The starting design is a 94-residue helical minibinder modelled against a bacterial CheW-like domain-containing protein. Every structure and every effect on binding described here is computed, not measured.

Target: MKGDKIIIALDAGKFAIQTTAVAGVVEVEKLPFLPGRAGFVTGIISFRNEPVAVVDLAMALGDFSPAERSTHKVIVLRDKGRTLGMDIGEAALSFLWDEEIGGKTTDEKGLFTSGRIYAKDSTIEIIDWPALFNETSRMLTTEENVKKSPNS

Starting design: NEEEEEELLILIFLLLAEELGEDGEEFLDAAKDAIEKAREDGSDDFEEVMELAEDYLLDYYDFDDEQKEILENFGRYIIVIFSFFQYDREQRRQ

This is the structural model for those sequences.
């Protein structure tokens, strides 16, 4: 066991996910294209011979940076019935024990966050990956996205 | 519901035809034939049916490497879409 949480350091701030939700981390240089251009759902990867939808975490949190990335670190999240890839790009990540993080946790909910940890020198937002999964499902199964075919 | 799910899959296959540079009507007919044959040769498992159908389409068409990659990517996309359909159905039963 490497820690209680993964801490992800994006430009917008620090974010956390429970390590028990993490099935693996995959690095790829290129995400296969997605038809229909579904917002922050940016690709599909193969994980243990299973195709997995991938969301761009920064985009989902409101950072619509156009910067191209040379590599993608994808955290594969899984529980009973759900699997989702969360692309953190080139962001730093750490596995930390709760004792190393410290602080107090509150239930301050956002669109894709479920709480905050008020640590000594930083605020860490807790990712609500079930909410990301639900929105990904809605975006990929919305007929309007498919009807807007990118042609000439 | 199953009608909405089928309509979405048909639209995805038409988009696939466009990306492959194939006529939409002709490709959709070929895909329907491949799926029907895959259902006869496979099981009721959607992933197995779609994987077999992809193999039949690869036998029917002489695609280059770029077109094969497009077909494989769309196959993965369809399997992911179906997994979301299954999750939604499971949640509604509870």
């Amino acid at each position: 066991m490497k820690g209680d949480k993964i801490i992800i350091a994006l430009d917008a701030g620090k974010f956390a996910i429970q390590t028990t939700a993490v099935a693996g981390v995959v690095e790829v240089e290129k995400l296969p294209f997605l038809p229909g251009r579904a917002g922050f759902v940016t690709g599909i990867i193969s994980f243990r011979n299973e195709p997995v939808a991938v969301v761009d975490l920064a985009m989902a949190l409101g950072d619509f940076s156009p910067a191209e990335r040379s590599t993608h670190k994808v955290i594969v999240l899984r529980d009973k019935g759900r699997t989702l890839g969360m692309d953190i790009g080139e962001a730093a990540l750490s596995f930390l024990w709760d004792e190393e993080i410290g602080g107090k946790t509150t239930d301050e909910k956002g669109l894709f966050t479920s709480g905050r940890i008020y640590a000594k020198d930083s605020t860490i937002e807790i990712i609500d990956w079930p909410a990301l999964f639900n929105e990904t499902s809605r975006m990929l199964t919305t007929e309007e996205n498919v009807k807007k075919s990118p042609n000439s | 519901n199953e009608e909405e799910e089928e309509e979405l899959l048909i639209l995805i296959f038409l988009l696939l035809a466009e990306e492959l540079g194939e006529d939409g009507e002709e490709f959709l007919d070929a895909a329907k034939d491949a799926i029907e044959k895959a259902r006869e040769d496979g099981s009721d498992d959607f992933e197995e049916v779609m994987e077999l159908a992809e193999d039949y389409l690869l036998d029917y068409y002489d695609f280059d490497d770029e077109q094969k990659e497009i077909l494989e990517n769309f196959g993965r996309y369809i399997i992911v879409i179906f997994s979301f359909f299954q999750y939604d159905r499971e949640q509604r039963r509870q």

Binder helix 4 makes most of the contacts, running from the target's Phe33–Pro35 loop across the strand residues Ile44 and Pro51–Ala53 to a helical face around Leu140. Binder helix 1 lies against target Thr141, Glu143, Val146 and Lys147. Below, mutated residues are always the binder's, and the partners they touch are the target's.

## Step 1: positions 8, 80 and 85

Leu8 goes to Lys, Val80 to Thr and Phe85 to His. Leu8 packs against Thr141, Glu143 and Val146, Val80 against Ile44, Pro51 and Val52, and Phe85 against Thr141. Predicted affinity is far lower, and no reliable pose emerges. Making three hydrophobic contacts polar at once probably costs too much, so the start remains the current lead.

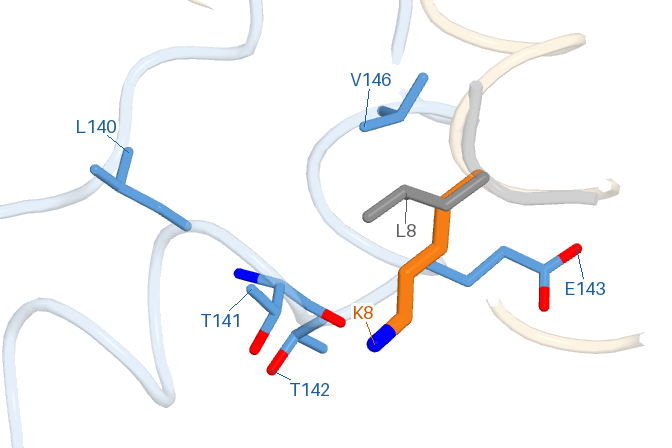
Leu8 to Lys overlaid near target Thr141, Glu143 and Val146, with the old side chain gray, the new one orange and target residues blue. Each close-up shows one of several predicted models, with close polar atoms joined by dashes; the text counts only contacts that most of the models share.

## Step 2: positions 74, 79 and 84

Phe74, on Phe33 and Pro35, becomes Tyr, and Ile79, on Pro51, becomes Val. Phe84, spanning Ala53, Phe133, Thr136, Ser137 and Leu140, becomes Ile. The variant ranks about level and is not adopted. Tyr74 keeps Pro35, Val79 keeps Pro51, and Ile84 covers Ser137, Leu140 and Thr141. A new hydrogen bond from binder Tyr87 to target Arg82 may help offset the lost packing.

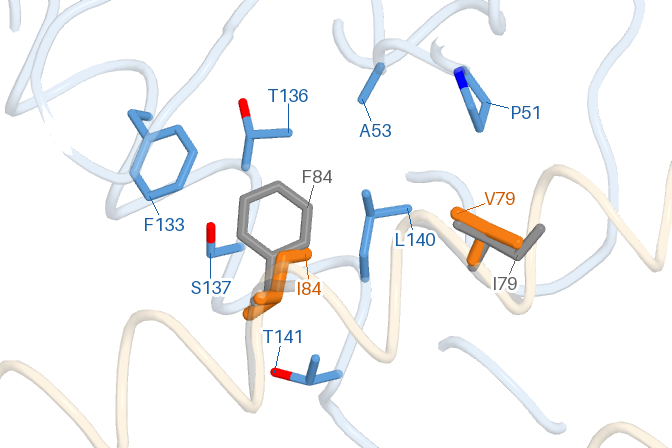
Phe84 to Ile and Ile79 to Val, with target Pro51, Phe133 and Leu140.

## Step 3: positions 15, 74 and 80

The mutations are Leu15 to Asn, Phe74 to Tyr and Val80 to Ile. Leu15 only grazes Pro35 and Gly36, Phe74 rests on the same loop, and Val80 covers the strand patch. Predicted affinity is higher, making this the current lead. Asn15 hydrogen-bonds to the Val146 backbone, Tyr74 holds Pro35, and Ile80 extends to Ala53. The polar anchor and fuller hydrophobic packing could both contribute.

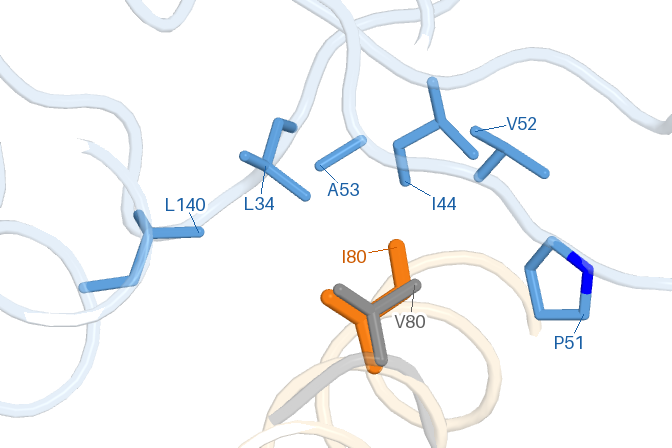
Val80 to Ile beside target Ile44, Pro51, Val52 and Ala53.

## Step 4: positions 11, 18, 47 and 87

Leu11, on Val146 and Lys147, becomes Asp, and Tyr87, on Gly81, Arg82 and Phe133, becomes Asn. Glu18, with no stable partner, becomes Gln, and Glu47, brushing Asn49–Pro51, becomes Arg. This ranks lower and is dropped. The binder shifts: Asp11 disengages, Arg47 meets Thr141, and Asn87 bonds to the Pro35 backbone. Losing two bulky contacts plausibly loosens the original placement.

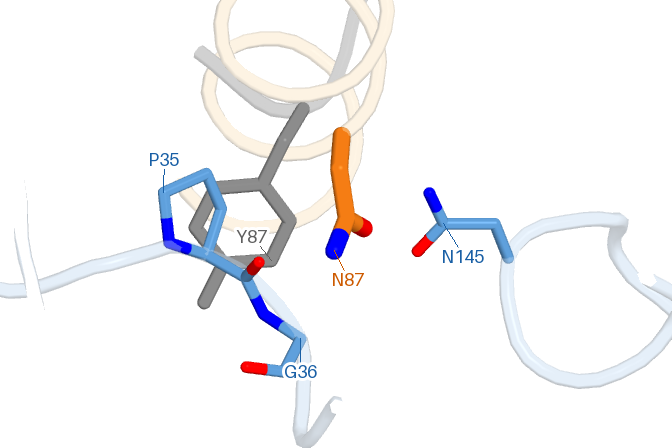
Overlay of Tyr87 to Asn near target Pro35, Gly36 and Asn145.

## Step 5: positions 11, 47, 77 and 84

Leu11 goes to Ile and Glu47 to Val, starting from the contacts just described. Tyr77, on Leu34–Gly36, goes to His, and Phe84, on Phe133, Ser137, Leu140 and Thr141, to Ser. The result is far inferior by the score, so the lead stands. The binder docks differently, with His77 hydrogen-bonding to Glu50 and the Pro51 backbone while the other three hardly engage. Serine is probably too small and polar to replace the ring.

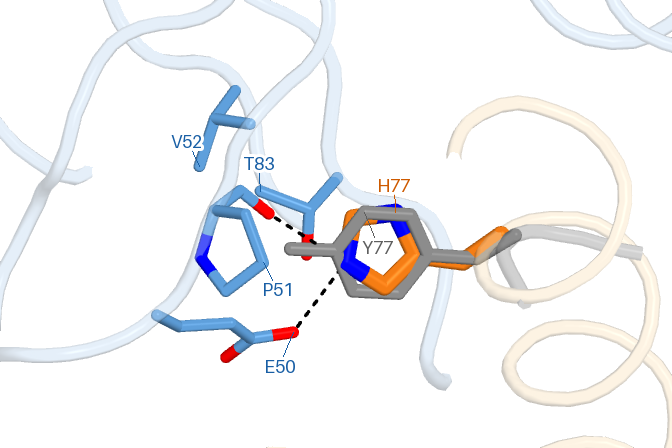
Overlay of Tyr77 to His near target Glu50, Pro51 and Val52.

## Step 6: positions 47, 56 and 76

Glu47, at the edge of Asn49–Pro51, becomes Gln. Tyr56, with no lasting contact, becomes Phe, and Arg76, on Pro51, becomes Lys. This ranks higher and takes the lead. Gln47 hydrogen-bonds to the Asn49 backbone, Lys76 adds Ile44, and Phe56 stays off the target. Unlike glutamate, glutamine can donate a hydrogen bond, and it may also relieve repulsion from target Glu50.

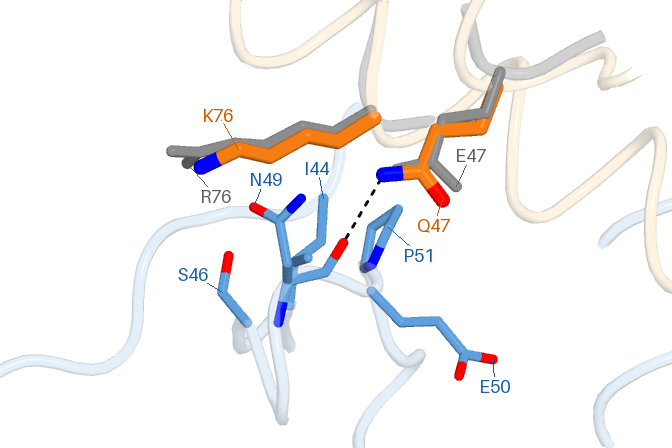
Arg76 to Lys and Glu47 to Gln, with target Ile44, Asn49 and Pro51.

## Step 7: positions 8, 73 and 77

Leu8, on Thr141, Glu143 and Val146, becomes Val. Asn73, on Pro35, becomes Ala, and Tyr77, on Leu34 and Pro35, becomes Leu. Predicted affinity is much lower, and the set is discarded. In a shifted pose, Val8 keeps only Glu143, Leu77 only Leu34, and Ala73 nothing. Trimming all three may leave too little grip in this background.

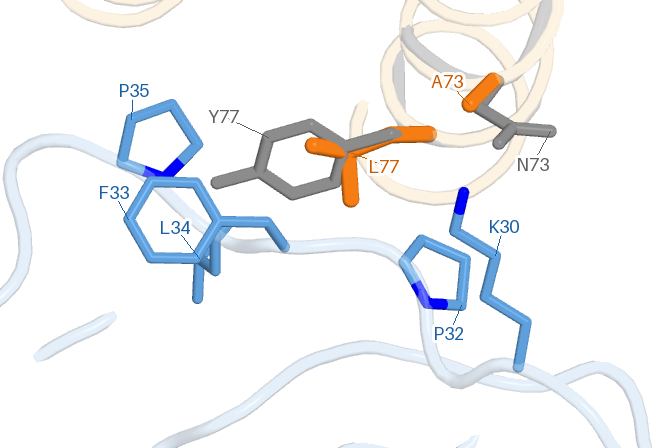
Overlay of Tyr77 to Leu and Asn73 to Ala by target Leu34 and Pro35.

## Step 8: positions 12, 77 and 79

Ile12, grazing Val146, goes to Tyr. Tyr77, on Leu34 and Pro35, goes to Leu, and Ile79, on Pro51, to Val. The variant ranks far lower, leaving the lead unchanged. It binds in another orientation, with Tyr12 at Pro51, Leu77 at Phe133 and Val79 at Thr141. The contacts do not reveal what drives the move.

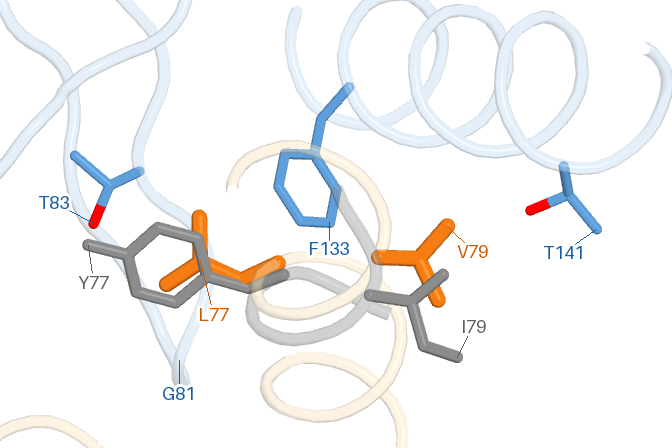
Overlay of Tyr77 to Leu and Ile79 to Val near target Phe133 and Thr141.

## Step 9: positions 7, 12 and 77

Glu7, which lacks a steady partner, becomes Arg. Ile12, near Val146, again becomes Tyr, and Tyr77, on Leu34 and Pro35, again Leu. This is superior by the score and becomes the current lead. Arg7 forms a salt bridge with Glu143, while Tyr12 packs on Val146 and bonds to the Leu140 backbone. Leu77 makes only light contact. Two mutations are shared with step 8, so the difference lies in adding Arg7, keeping Ile79, or both.

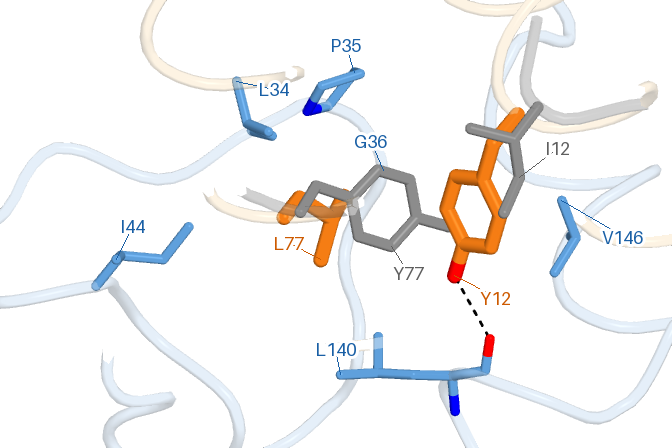
Tyr77 to Leu and Ile12 to Tyr, with target Leu34, Leu140 and Val146.

## Step 10: positions 19, 73, 80 and 85

Glu19, off the interface, goes to Lys, and Asn73, skimming Pro32 and Ile44, to Gln. Ile80, covering the strand patch, goes to Ala, and Phe85, on Thr141, to His. Predicted affinity is far lower, with no trustworthy pose, and the lead holds. As in step 1, positions 80 and 85 both lose hydrophobic character, a likely cause.

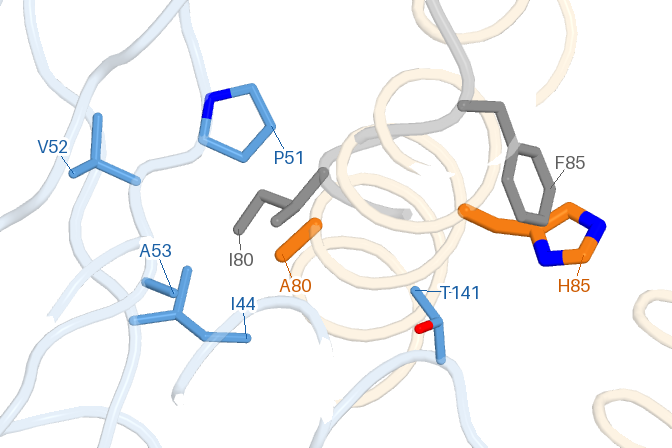
Ile80 to Ala and Phe85 to His, with target Ile44, Val52 and Thr141.

## Step 11: positions 15, 31 and 77

Asn15, bonded to the Val146 backbone, becomes Glu. Ala31, without a target partner, becomes Val, and Leu77, lightly touching Leu34, Ile44 and Leu140, becomes Gly. The design ranks much lower and is set aside. The pose slips, the hydrogen bond disappears, and binder Ile81 leaves Leu140 and Thr141. Glycine offers no side chain for packing and may also weaken helix 4.

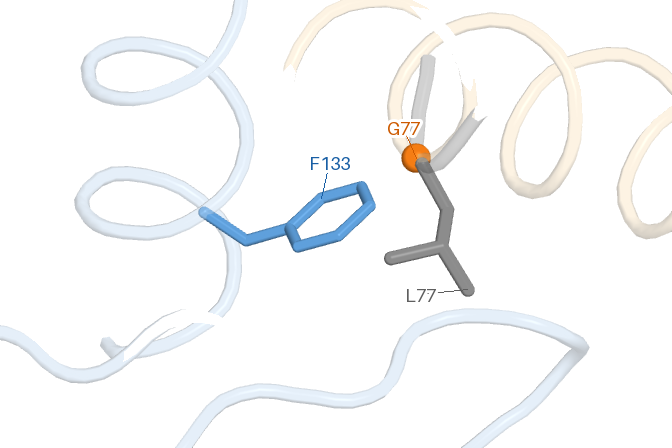
Overlay of Leu77 to Gly near target Phe133.

## Step 12: positions 8, 19, 73 and 81

Leu8, on Thr141, Glu143 and Val146, becomes Val, as does Ile81, on Leu140 and Thr141. Glu19, still unpaired, becomes Ser, and Asn73, skimming Pro32 and Ile44, becomes Ala. Predicted affinity is higher, giving a new lead. Val8 retains Thr141 and Glu143, and Ala73 packs on Pro35. Val81 eases off while binder Leu77 settles onto Leu140, so smaller side chains may let the helices seat better. All three mutations from step 7 are now in the lead, which shows how much context matters.

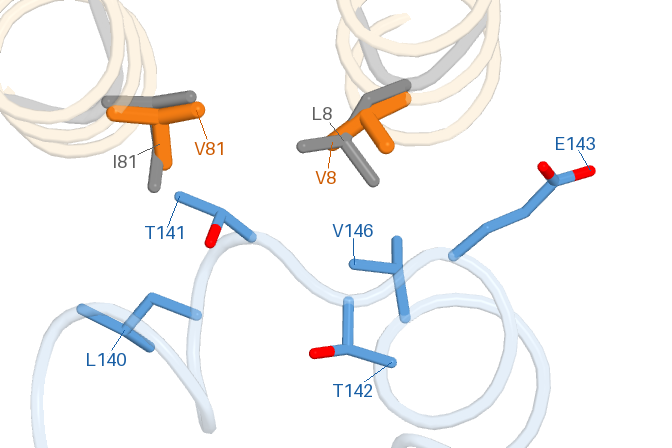
Leu8 to Val and Ile81 to Val by target Leu140, Thr141 and Glu143.

## Step 13: positions 77, 79 and 84

Leu77, on Pro35 and Leu140, goes to Glu, and Ile79, on Pro51, to His. Phe84, spread from Phe133 to Thr141, goes to Ser. The variant is far inferior by the score and is not kept. No dependable pose is found, probably because charged and polar groups now face a largely nonpolar surface.

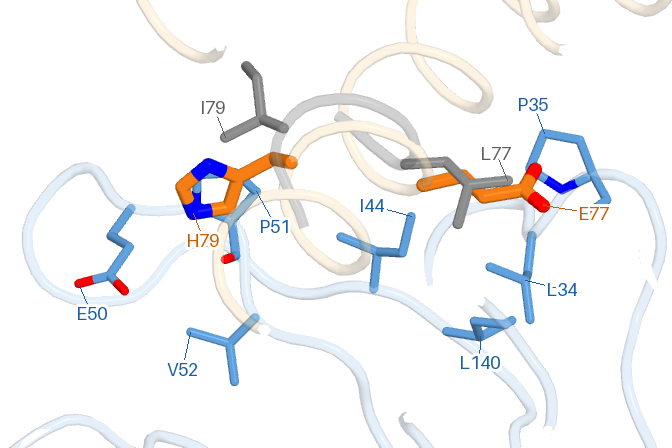
Overlay of Leu77 to Glu and Ile79 to His near target Pro35, Pro51 and Leu140.

## Step 14: positions 79, 80, 84 and 85

Ile79, on Pro51, becomes Phe, and Ile80, on the strand patch, becomes Thr. Phe84 and Phe85, both against the target helix, become Met. This ranks far lower, so the lead stays. Phe79 loses contact, Thr80 trades its packing for a bond to the Pro51 backbone, and Met84 misses Leu140 and Thr141. One hydrogen bond apparently cannot replace that much hydrophobic contact.

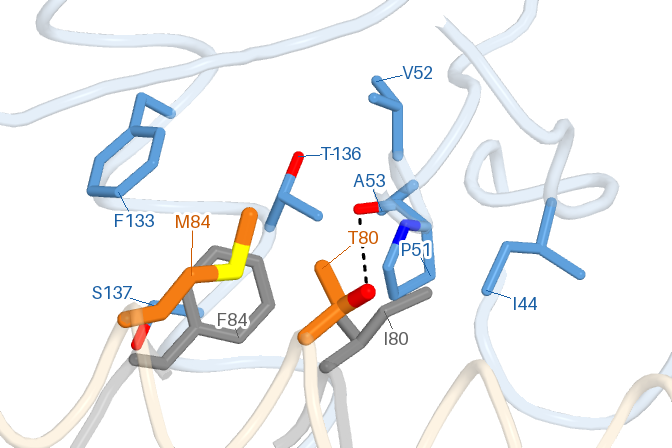
Phe84 to Met and Ile80 to Thr, with target Pro51 and Phe133.

## Step 15: positions 7, 77 and 81

Arg7, paired with Glu143, goes to Leu. Leu77, on Pro35 and Leu140, goes to Phe, and Val81, brushing Leu140 and Thr141, to Leu. Predicted affinity is much lower, and the mutations are dropped. Phe77 adds Leu34 and Ile44, and Leu81 packs on Leu140, but the salt bridge and binder Asn15's hydrogen bond are gone. The extra packing seems not to repay those losses.

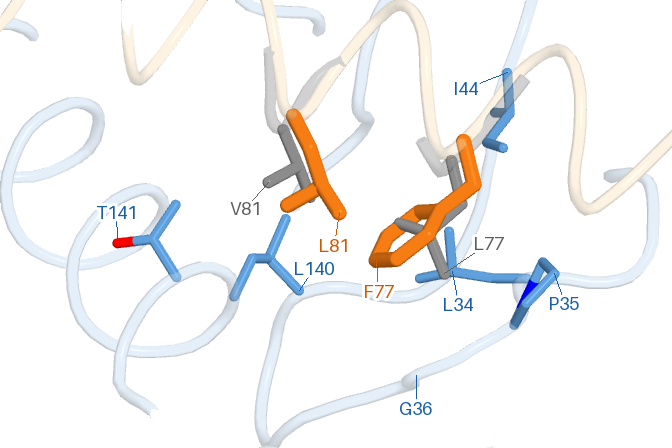
Leu77 to Phe and Val81 to Leu, with target Pro35, Ile44 and Leu140.

The best design overall comes from step 12 and also carries the mutations of steps 3, 6 and 9. It ranks far higher than the start, with a confidently predicted interface.

Final design: NEEEEERVLILYFLNLAESLGEDGEEFLDAAKDAIEKAREDGSDDFQEVMELAEDFLLDYYDFDDEQKEILEAYGKLIIIVFSFFQYDREQRRQ

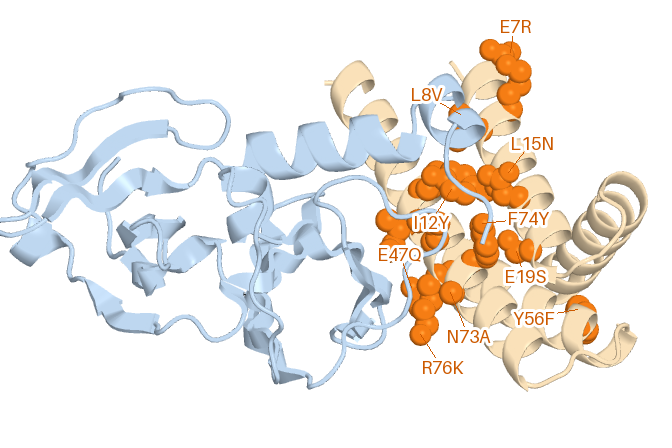
The final complex, with the target pale blue, the binder pale orange and side chains that differ from the start as orange spheres.

Mutations always came in groups, so individual roles are inferences. The predictions favor a hydrophobic center on binder helix 4: Ile80 on the target's Ile44 and Pro51–Ala53 patch, Ile79 on Pro51, Leu77 between Pro35 and Leu140, and Phe84, Phe85 and Tyr87 along the target helix. Small side chains at 8, 73 and 81 suit the final arrangement.

Around that center, they favor binder Leu11 on target Val146 and Lys147, a positive charge at 7 facing Glu143, and neutral hydrogen-bonding side chains at 12, 15 and 47 that reach the target backbone. They disfavor small or polar replacements at 77, 80, 84 and 85, and added bulk that comes at the expense of those polar anchors.